Reading a minibinder's interface with a LysM domain protein

The starting design is a 65-residue minibinder with three helices, the first of which lies along its target, a LysM peptidoglycan-binding domain-containing protein from Eubacteriales.

Target sequence: MYLYVDQYIVQPGDTLYNIAQRFFLLNYTQILRVNKDISNPDVIYPGQVINIPKMVPMNTYIVQPGDTLDDIVHSYNQEHFEIYGFNITCDEVLAYNPMIVNPNLIYPGMIIYLPEFL

Starting binder: SPLTEEQIEYAGSFVMELEFFLEDNPDASEEELEKLAEEAIKQLPELKEPFQRILEAFKAIRRRQ

Here is the predicted structure of the unmutated complex.
């Protein structure tokens, strides 16, 4: 549900493989997923408009002095439980925040992406 | 040290890989998800830790469902 599509105009010499590399995608089939009109992945043309998938952060929080990840998640749950009907965990938040290498080491000004549930 | 912007984008692509796989295979085993992580790590060994963290978070979420 955090999928965003952007548009890209195919350039001379492009393949889905090198386009995927340019947009930091592990697999060019992710491009096919959002371009159902591409029947042959080996055939794209300069000037063709294709969709490029990105993970889009839905909610952000800027870490404040003295914050812990547990407190951020707890406060988020208190604020949003009436909207979503359930709580999220630190592990779920970490899945959307791969830049957090050590969950016990966050610092003021760091941006935390908090998932929006549908 | 923090990940670069490129490394963050690749981590997001791995989340997308897992989500697309689970859309197509809602009953996928944890071993099938682990295989996807192994393939991602083989491609980008420097992102092993964030890929493993993402995998374990997906497993944890699914065990509660």
């Amino acid at each position: 549900m955090y999928l965003y599509v952007d548009q890209y105009i195919v350039q001379p010499g492009d393949t889905l493989y090198n386009i995927a590399q340019r947009f930091f995608l592990l697999n060019y089939t992710q491009i096919l997923r959002v371009n159902k009109d591409i029947s042959n992945p080996d055939v794209i043309y300069p000037g063709q408009v294709i969709n490029i998938p990105k993970m889009v952060p839905m909610n952000t929080y800027i870490v404040q002095p003295g914050d812990t990840l547990d407190d951020i998640v707890h406060s988020y749950n208190q604020e949003h439980f009436e909207i979503y009907g359930f709580n999220i965990t630190c592990d779920e938040v970490l899945a959307y925040n791969p830049m957090i290498v050590n969950p016990n080491l966050i610092y003021p000004g760091m941006i935390i992406y908090l998932p929006e549930f549908l | 040290s923090p990940l670069t912007e490129e490394q963050i984008e690749y981590a997001g692509s791995f989340v997308m890989e897992l989500e697309f796989f689970l859309e197509d295979n809602p009953d996928a085993s944890e071993e099938e998800l682990e295989k996807l992580a192994e393939e991602a790590i083989k491609q980008l060994p420097e992102l092993k830790e964030p890929f493993q963290r993402i995998l374990e978070a997906f497993k944890a979420i699914r065990r509660r469902q």

Every structure and every statement about binding here comes from computation, not from experiment.

At one end of the binder's first helix, E6, E9 and Y10 rest against target F24. Binder Y10, S13, F14, Q43, L44 and F51 gather around target L26, while binder S13 and E17 hydrogen-bond to target Q30. Further along, binder M16 and F20 cover a patch that includes target L3, Q30 and P53, and binder E23 and D24 form salt bridges with target R33.

Each step mutates the binder and is compared with the reference, the leading design at that point, which is initially the starting one.

Step 1. What happens with S1->E and M16->Q? S1 has no lasting contact, whereas M16 lies against target L3, Q30, P53, K54 and M55.

Prediction: computed binding goes down, and neither mutation is kept. The binder shifts, and its E17 loses the hydrogen bond to target Q30. Q16 bonds to that residue and touches target P53, while E1 only grazes target V101. Reduced nonpolar coverage at position 16 may contribute, but the mutations cannot be judged separately.

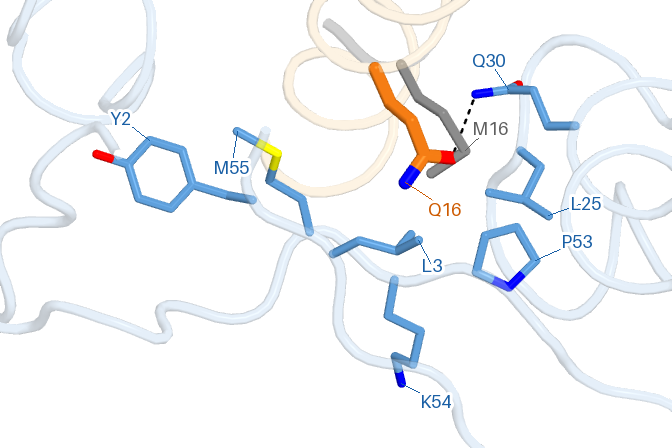
M16->Q is shown near target Q30, P53 and M55, with the old side chain gray, the new one orange and target residues blue. Throughout, dashed lines are the polar contacts of just the one model drawn; a bond that most other predictions lack is treated as absent in the text.

Step 2. How do L3->A and E19->M fare? Binder L3 makes no consistent contact, and E19 just brushes target M1 and M55.

Prediction: the modelled interface is about as good as before, so the reference stays. M19 settles against target M55, and A3 skims target E92. Both positions seem peripheral.

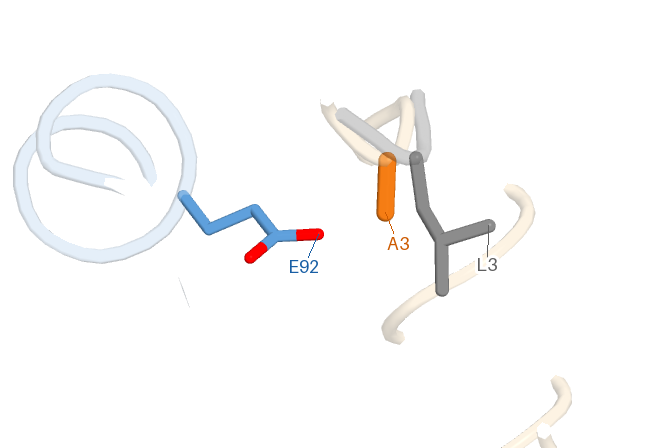
Binder L3->A is shown beside target E92, with the old binder overlaid on the new pose.

Step 3. What follows from G12->M and F20->W? G12 makes only glancing contact with target M55, and F20 sits against target L3, Q30 and R33.

Prediction: the modelled interface improves, and this design becomes the reference. M12 reaches target M55 and P98, while W20 keeps the phenylalanine's partners and adds target V34 and P53. The binder repositions, bringing its V15 against target Y96 and its I54 against target A95. Both larger side chains probably bury more nonpolar surface, and methionine also favors a helix more than glycine does, but neither mutation can take the credit alone.

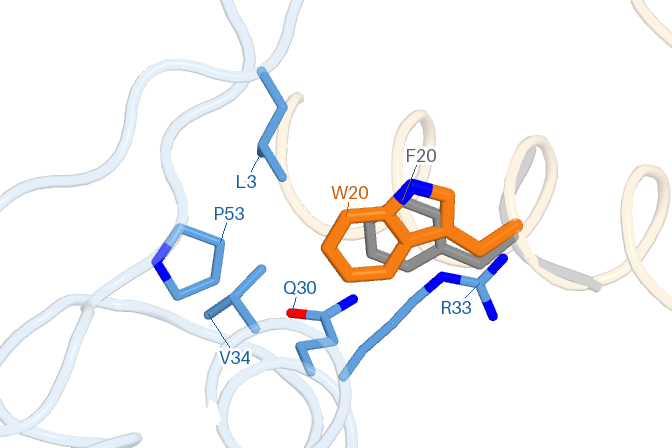
F20->W is shown among target L3, Q30, R33, V34 and P53, with the old binder overlaid on the new pose.

Step 4. Does F14->Y matter, given that the phenylalanine ring leans on target L26?

Prediction: the variant scores level with the reference and is set aside. Y14 touches the same leucine. The ring presumably does the work, since the added hydroxyl finds no target partner.

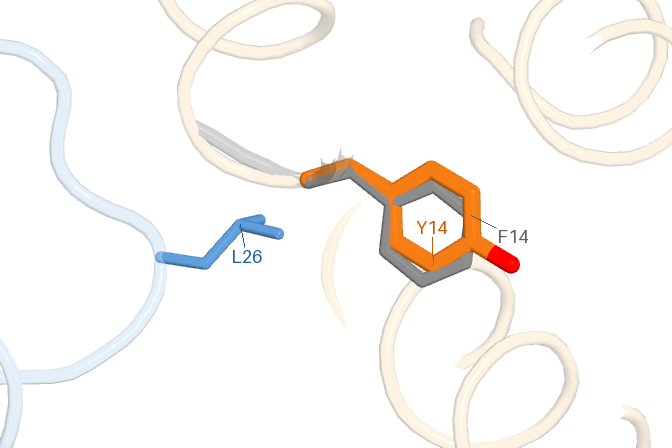
F14->Y is shown next to target L26.

Step 5. E6 lies against target F24. What does E6->I do there?

Prediction: computed binding holds steady, and E6 stays. I6 also meets target F24, and a salt bridge appears between binder E9 and target K54. Isoleucine might seem the natural partner for an aromatic ring, but this edge of the interface may be too exposed to reward it.

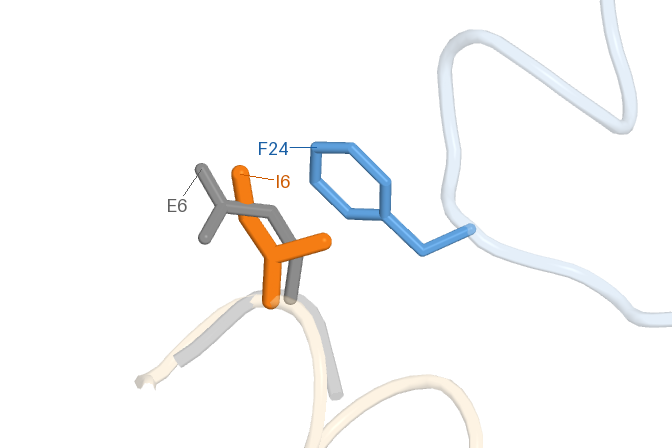
E6->I is shown next to target F24.

Step 6. E9 also rests on target F24. What comes of reversing its charge with E9->K?

Prediction: there is no clear change, and the reference stands. K9 maintains the contact, although binder M16 loses touch with target M55. The carbon stretch that glutamate and lysine share likely serves this ring whatever the charge at the tip.

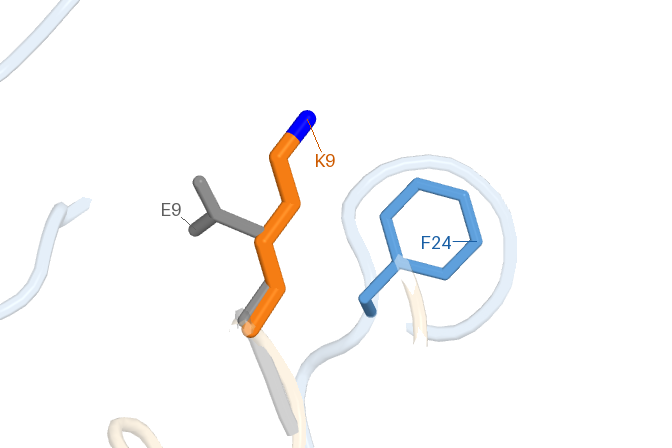
E9->K is shown next to target F24.

Step 7. What is the effect of I8->K with M16->L? I8 touches target M99, and M16 now contacts target Q30, P53 and M55.

Prediction: this is a poorer predicted binder, and both mutations are dropped. L16 retains the methionine's partners, but K8 has no stable contact. Binder V15 also leaves target Y96, and binder I61 leaves target F86 and F117. Losing the nonpolar contact at position 8 may loosen this side of the interface, though the branched leucine could contribute too.

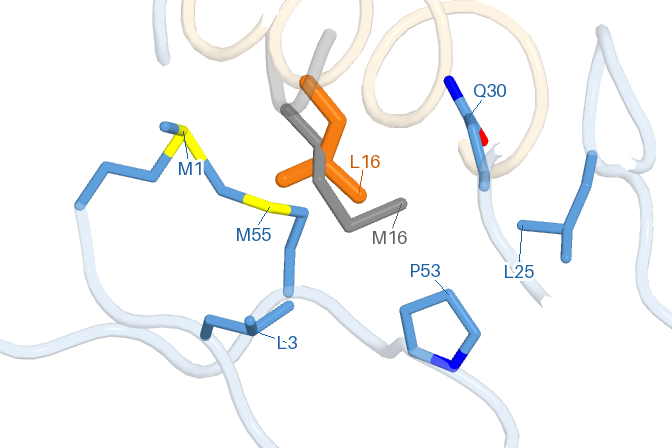
M16->L is shown with target residues including Q30, P53 and M55.

Step 8. How does E6->Y compare, placing a ring where glutamate meets target F24?

Prediction: the result roughly matches the reference, which is retained. Y6 lies against target F24, and the salt bridge from binder E9 to target K54 appears again. With acidic, aliphatic and aromatic residues performing alike, position 6 looks permissive.

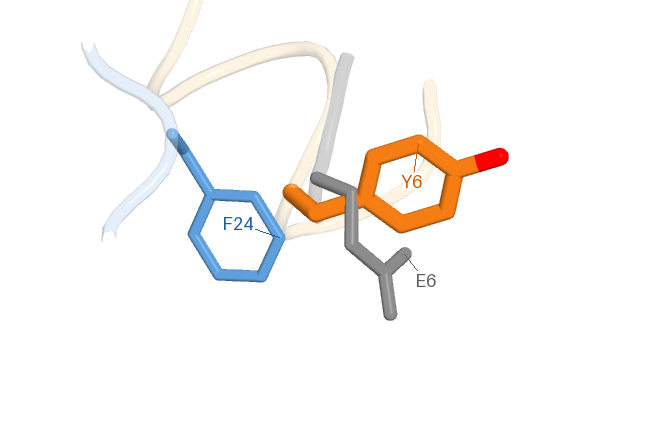
E6->Y is shown next to target F24.

Step 9. In the reference, E19 touches target M1. What does shortening it with E19->D do?

Prediction: computed binding is essentially unchanged, so E19 remains. D19 contacts target M55 instead, and binder E9 pairs with target K54. As in step 2, the choice of side chain here seems to count for little.

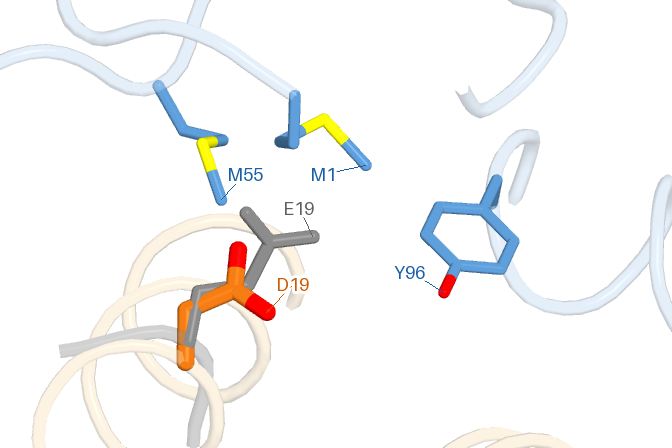
E19->D is shown near target M1, M55 and Y96.

Step 10. What about E6->V together with Y10->I? E6 touches target F24, while Y10 spans target F24, L25 and L26.

Prediction: the modelled interface deteriorates, and the pair is discarded. V6 and I10 both touch target F24, but I10 misses the leucines, and binder S13 loses a hydrogen bond to target Q30. Since position 6 tolerates other replacements, the likelier cause is that isoleucine cannot cover this loop as the tyrosine ring does.

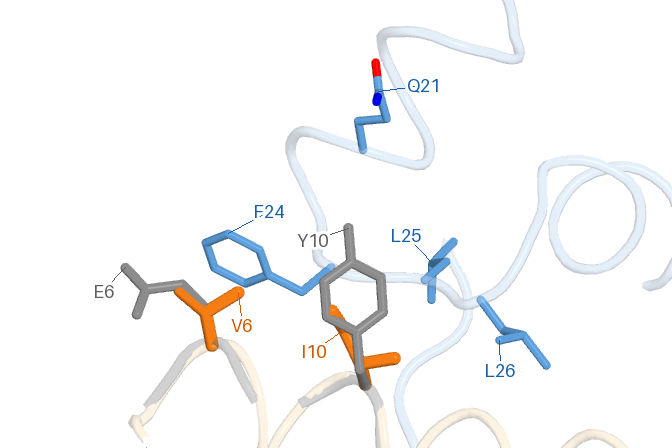
Y10->I and E6->V are shown with target Q21, F24, L25 and L26.

Step 11. How does the third helix respond to F58->M and R64->H? F58 rests on target Y96. R64 touches target F86, hydrogen-bonds to the backbone of target N87 and forms a salt bridge with target E92.

Prediction: the design scores about the same and is not adopted. M58 keeps the contact with target Y96, now joined by binder I61. H64 stays against target F86 without either polar interaction, which suggests that those bonds add little net benefit, perhaps because water competes for them.

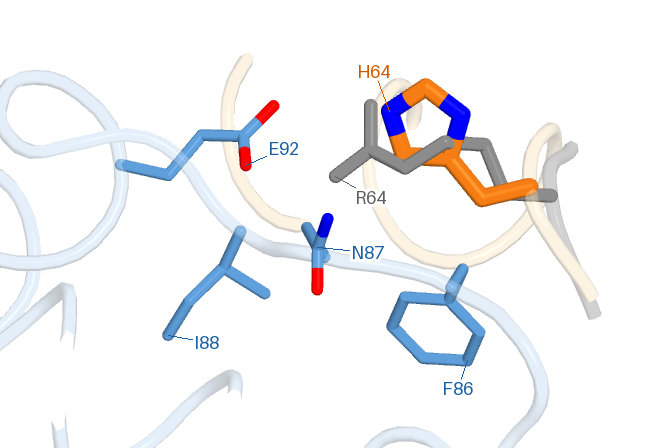
R64->H is shown with target F86, N87, I88 and E92.

Step 12. What results from I8->D and F51->H, when I8 contacts target M99 and F51 contacts target L26?

Prediction: the variant scores below the reference and goes no further. D8 only grazes target P98 and M99, H51 makes no persistent target contact, and binder A11 comes away from target P98. Each mutation puts a polar group where a hydrophobic one met nonpolar surface, so either could be responsible. The result echoes step 7, which also places a charge at position 8.

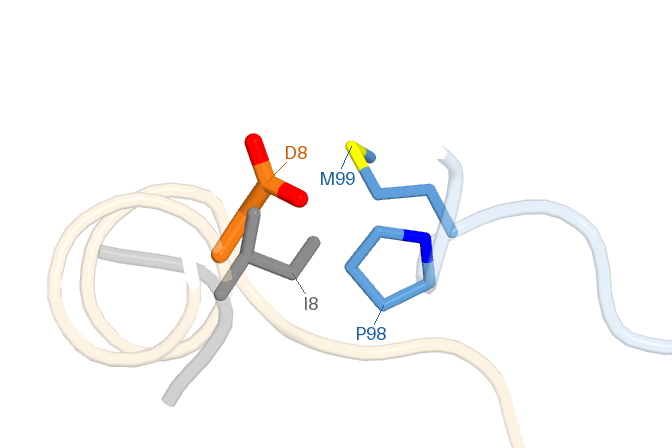
I8->D is shown near target P98 and M99.

Step 13. I54 sits against target A95, and A57 against target E92. Where do I54->N and A57->R lead?

Prediction: computed binding hardly moves, leaving the reference in place. R57 hydrogen-bonds to the backbone of target L94, I100 and V101 and lies along target L94 and A95. However, N54 makes only faint contact, and binder I61 leaves target F86 and F117. The gains and losses may cancel.

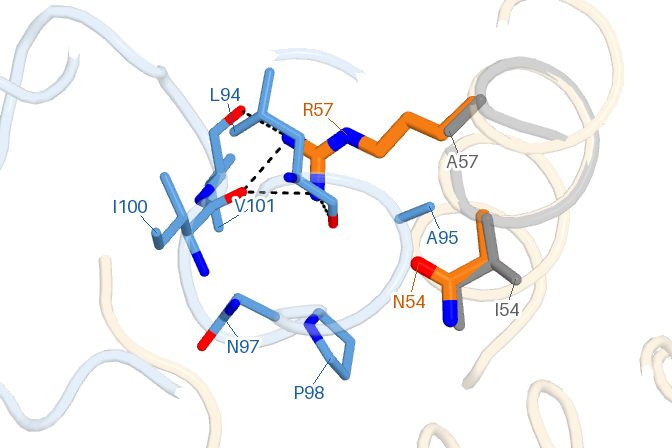
A57->R and I54->N are shown with target residues including L94, A95, I100 and V101, with the old binder overlaid on the new pose.

Step 14. V15 rests against target Y96. What does the extra carbon of V15->I do?

Prediction: computed binding goes up, and the mutation enters the reference. I15 touches the same tyrosine, so a snugger hydrophobic fit is a plausible reason, although the contacts alone do not establish it. Binder E9 also pairs with target K54, but that bridge brings no gain in steps 5, 8 and 9 and is an unlikely explanation.

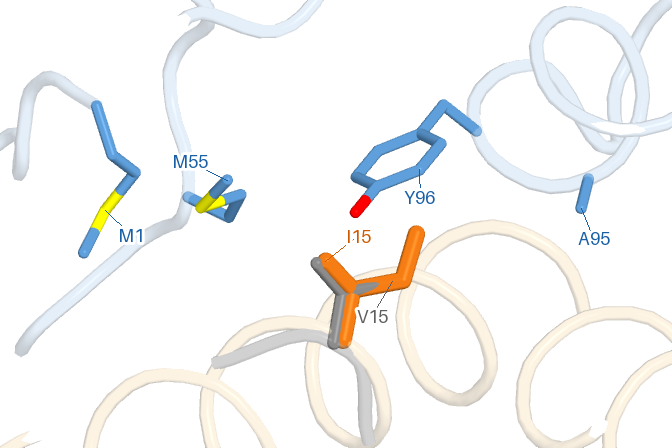
V15->I is shown among target M1, M55, A95 and Y96.

Step 15. What happens when I54->A trims the side chain that meets target A95?

Prediction: the variant is on a par with the reference and is not carried forward. A54 scarcely reaches target A95, while binder R53 gains contact with target L94. Together with step 13, this suggests that the isoleucine is dispensable.

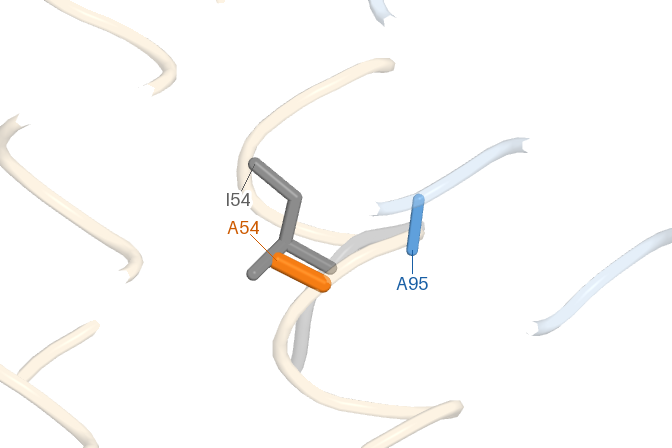
I54->A is shown next to target A95.

Step 16. A40, in the second helix, touches target L26. How does A40->Q fare?

Prediction: the modelled interface is neither better nor worse, and A40 stays. Q40 still meets the leucine, while binder S13 trades its hydrogen bond to the backbone of target L26 for one to the backbone of target F24. The contacts around this loop apparently rearrange enough to accommodate the longer side chain.

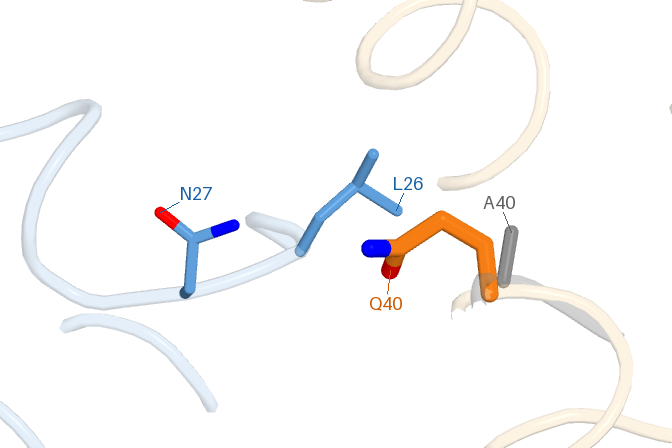
A40->Q is shown near target L26 and N27.

Step 17. What do A11->I and M16->K bring? A11 touches target P98, and M16 lies against target Q30, P53 and M55.

Prediction: computed binding stays about level, and neither mutation is kept. I11 remains on target P98, K16 retains only target M55, and the bridge from binder E9 to target K54 disappears. The larger I11 might offset a loss at position 16, or that position may be more tolerant than steps 1 and 7 suggest.

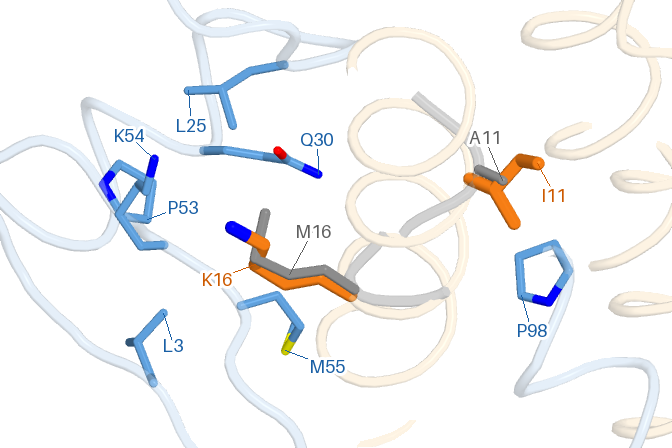
M16->K and A11->I are shown with target residues including Q30, P53, M55 and P98.

The best design overall comes from step 14 and carries G12->M, V15->I and F20->W. It is a far better predicted binder than the starting design, and its interface is modelled with confidence.

Final binder: SPLTEEQIEYAMSFIMELEWFLEDNPDASEEELEKLAEEAIKQLPELKEPFQRILEAFKAIRRRQ

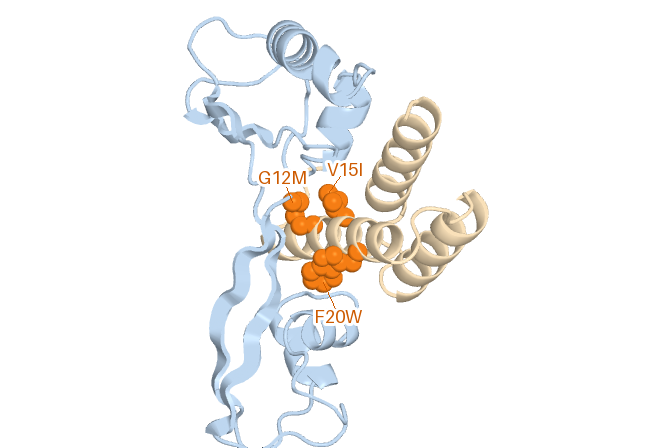
The whole final complex is shown with the target pale blue, the binder pale orange and the side chains that differ from the start as orange spheres.

For this target, the predictions favor broad nonpolar coverage from the binder's first helix. They support isoleucine at 15 against target Y96 and, as a pair, methionine at 12 against target M55 and P98 with tryptophan at 20 against target Q30, R33, V34 and P53. They also lean toward tyrosine at 10 across target F24 to L26, a hydrophobic residue at 8 beside target M99, and an aromatic ring at 14 and 51 beside target L26. Methionine is a reasonable choice at 16, though it is never tested alone. Binder S13 and E17 hydrogen-bond to target Q30, and binder E23 and D24 pair with target R33, but none is mutated, so their value is untested.

Binder positions 6, 9, 19, 40, 54, 58 and 64 accept the replacements tried with little predicted change, and extra polar bonds do not reliably help. The predictions argue against a charge at 8, a smaller side chain at 10 and a more polar one at 51, with the caution that each is seen only alongside another mutation.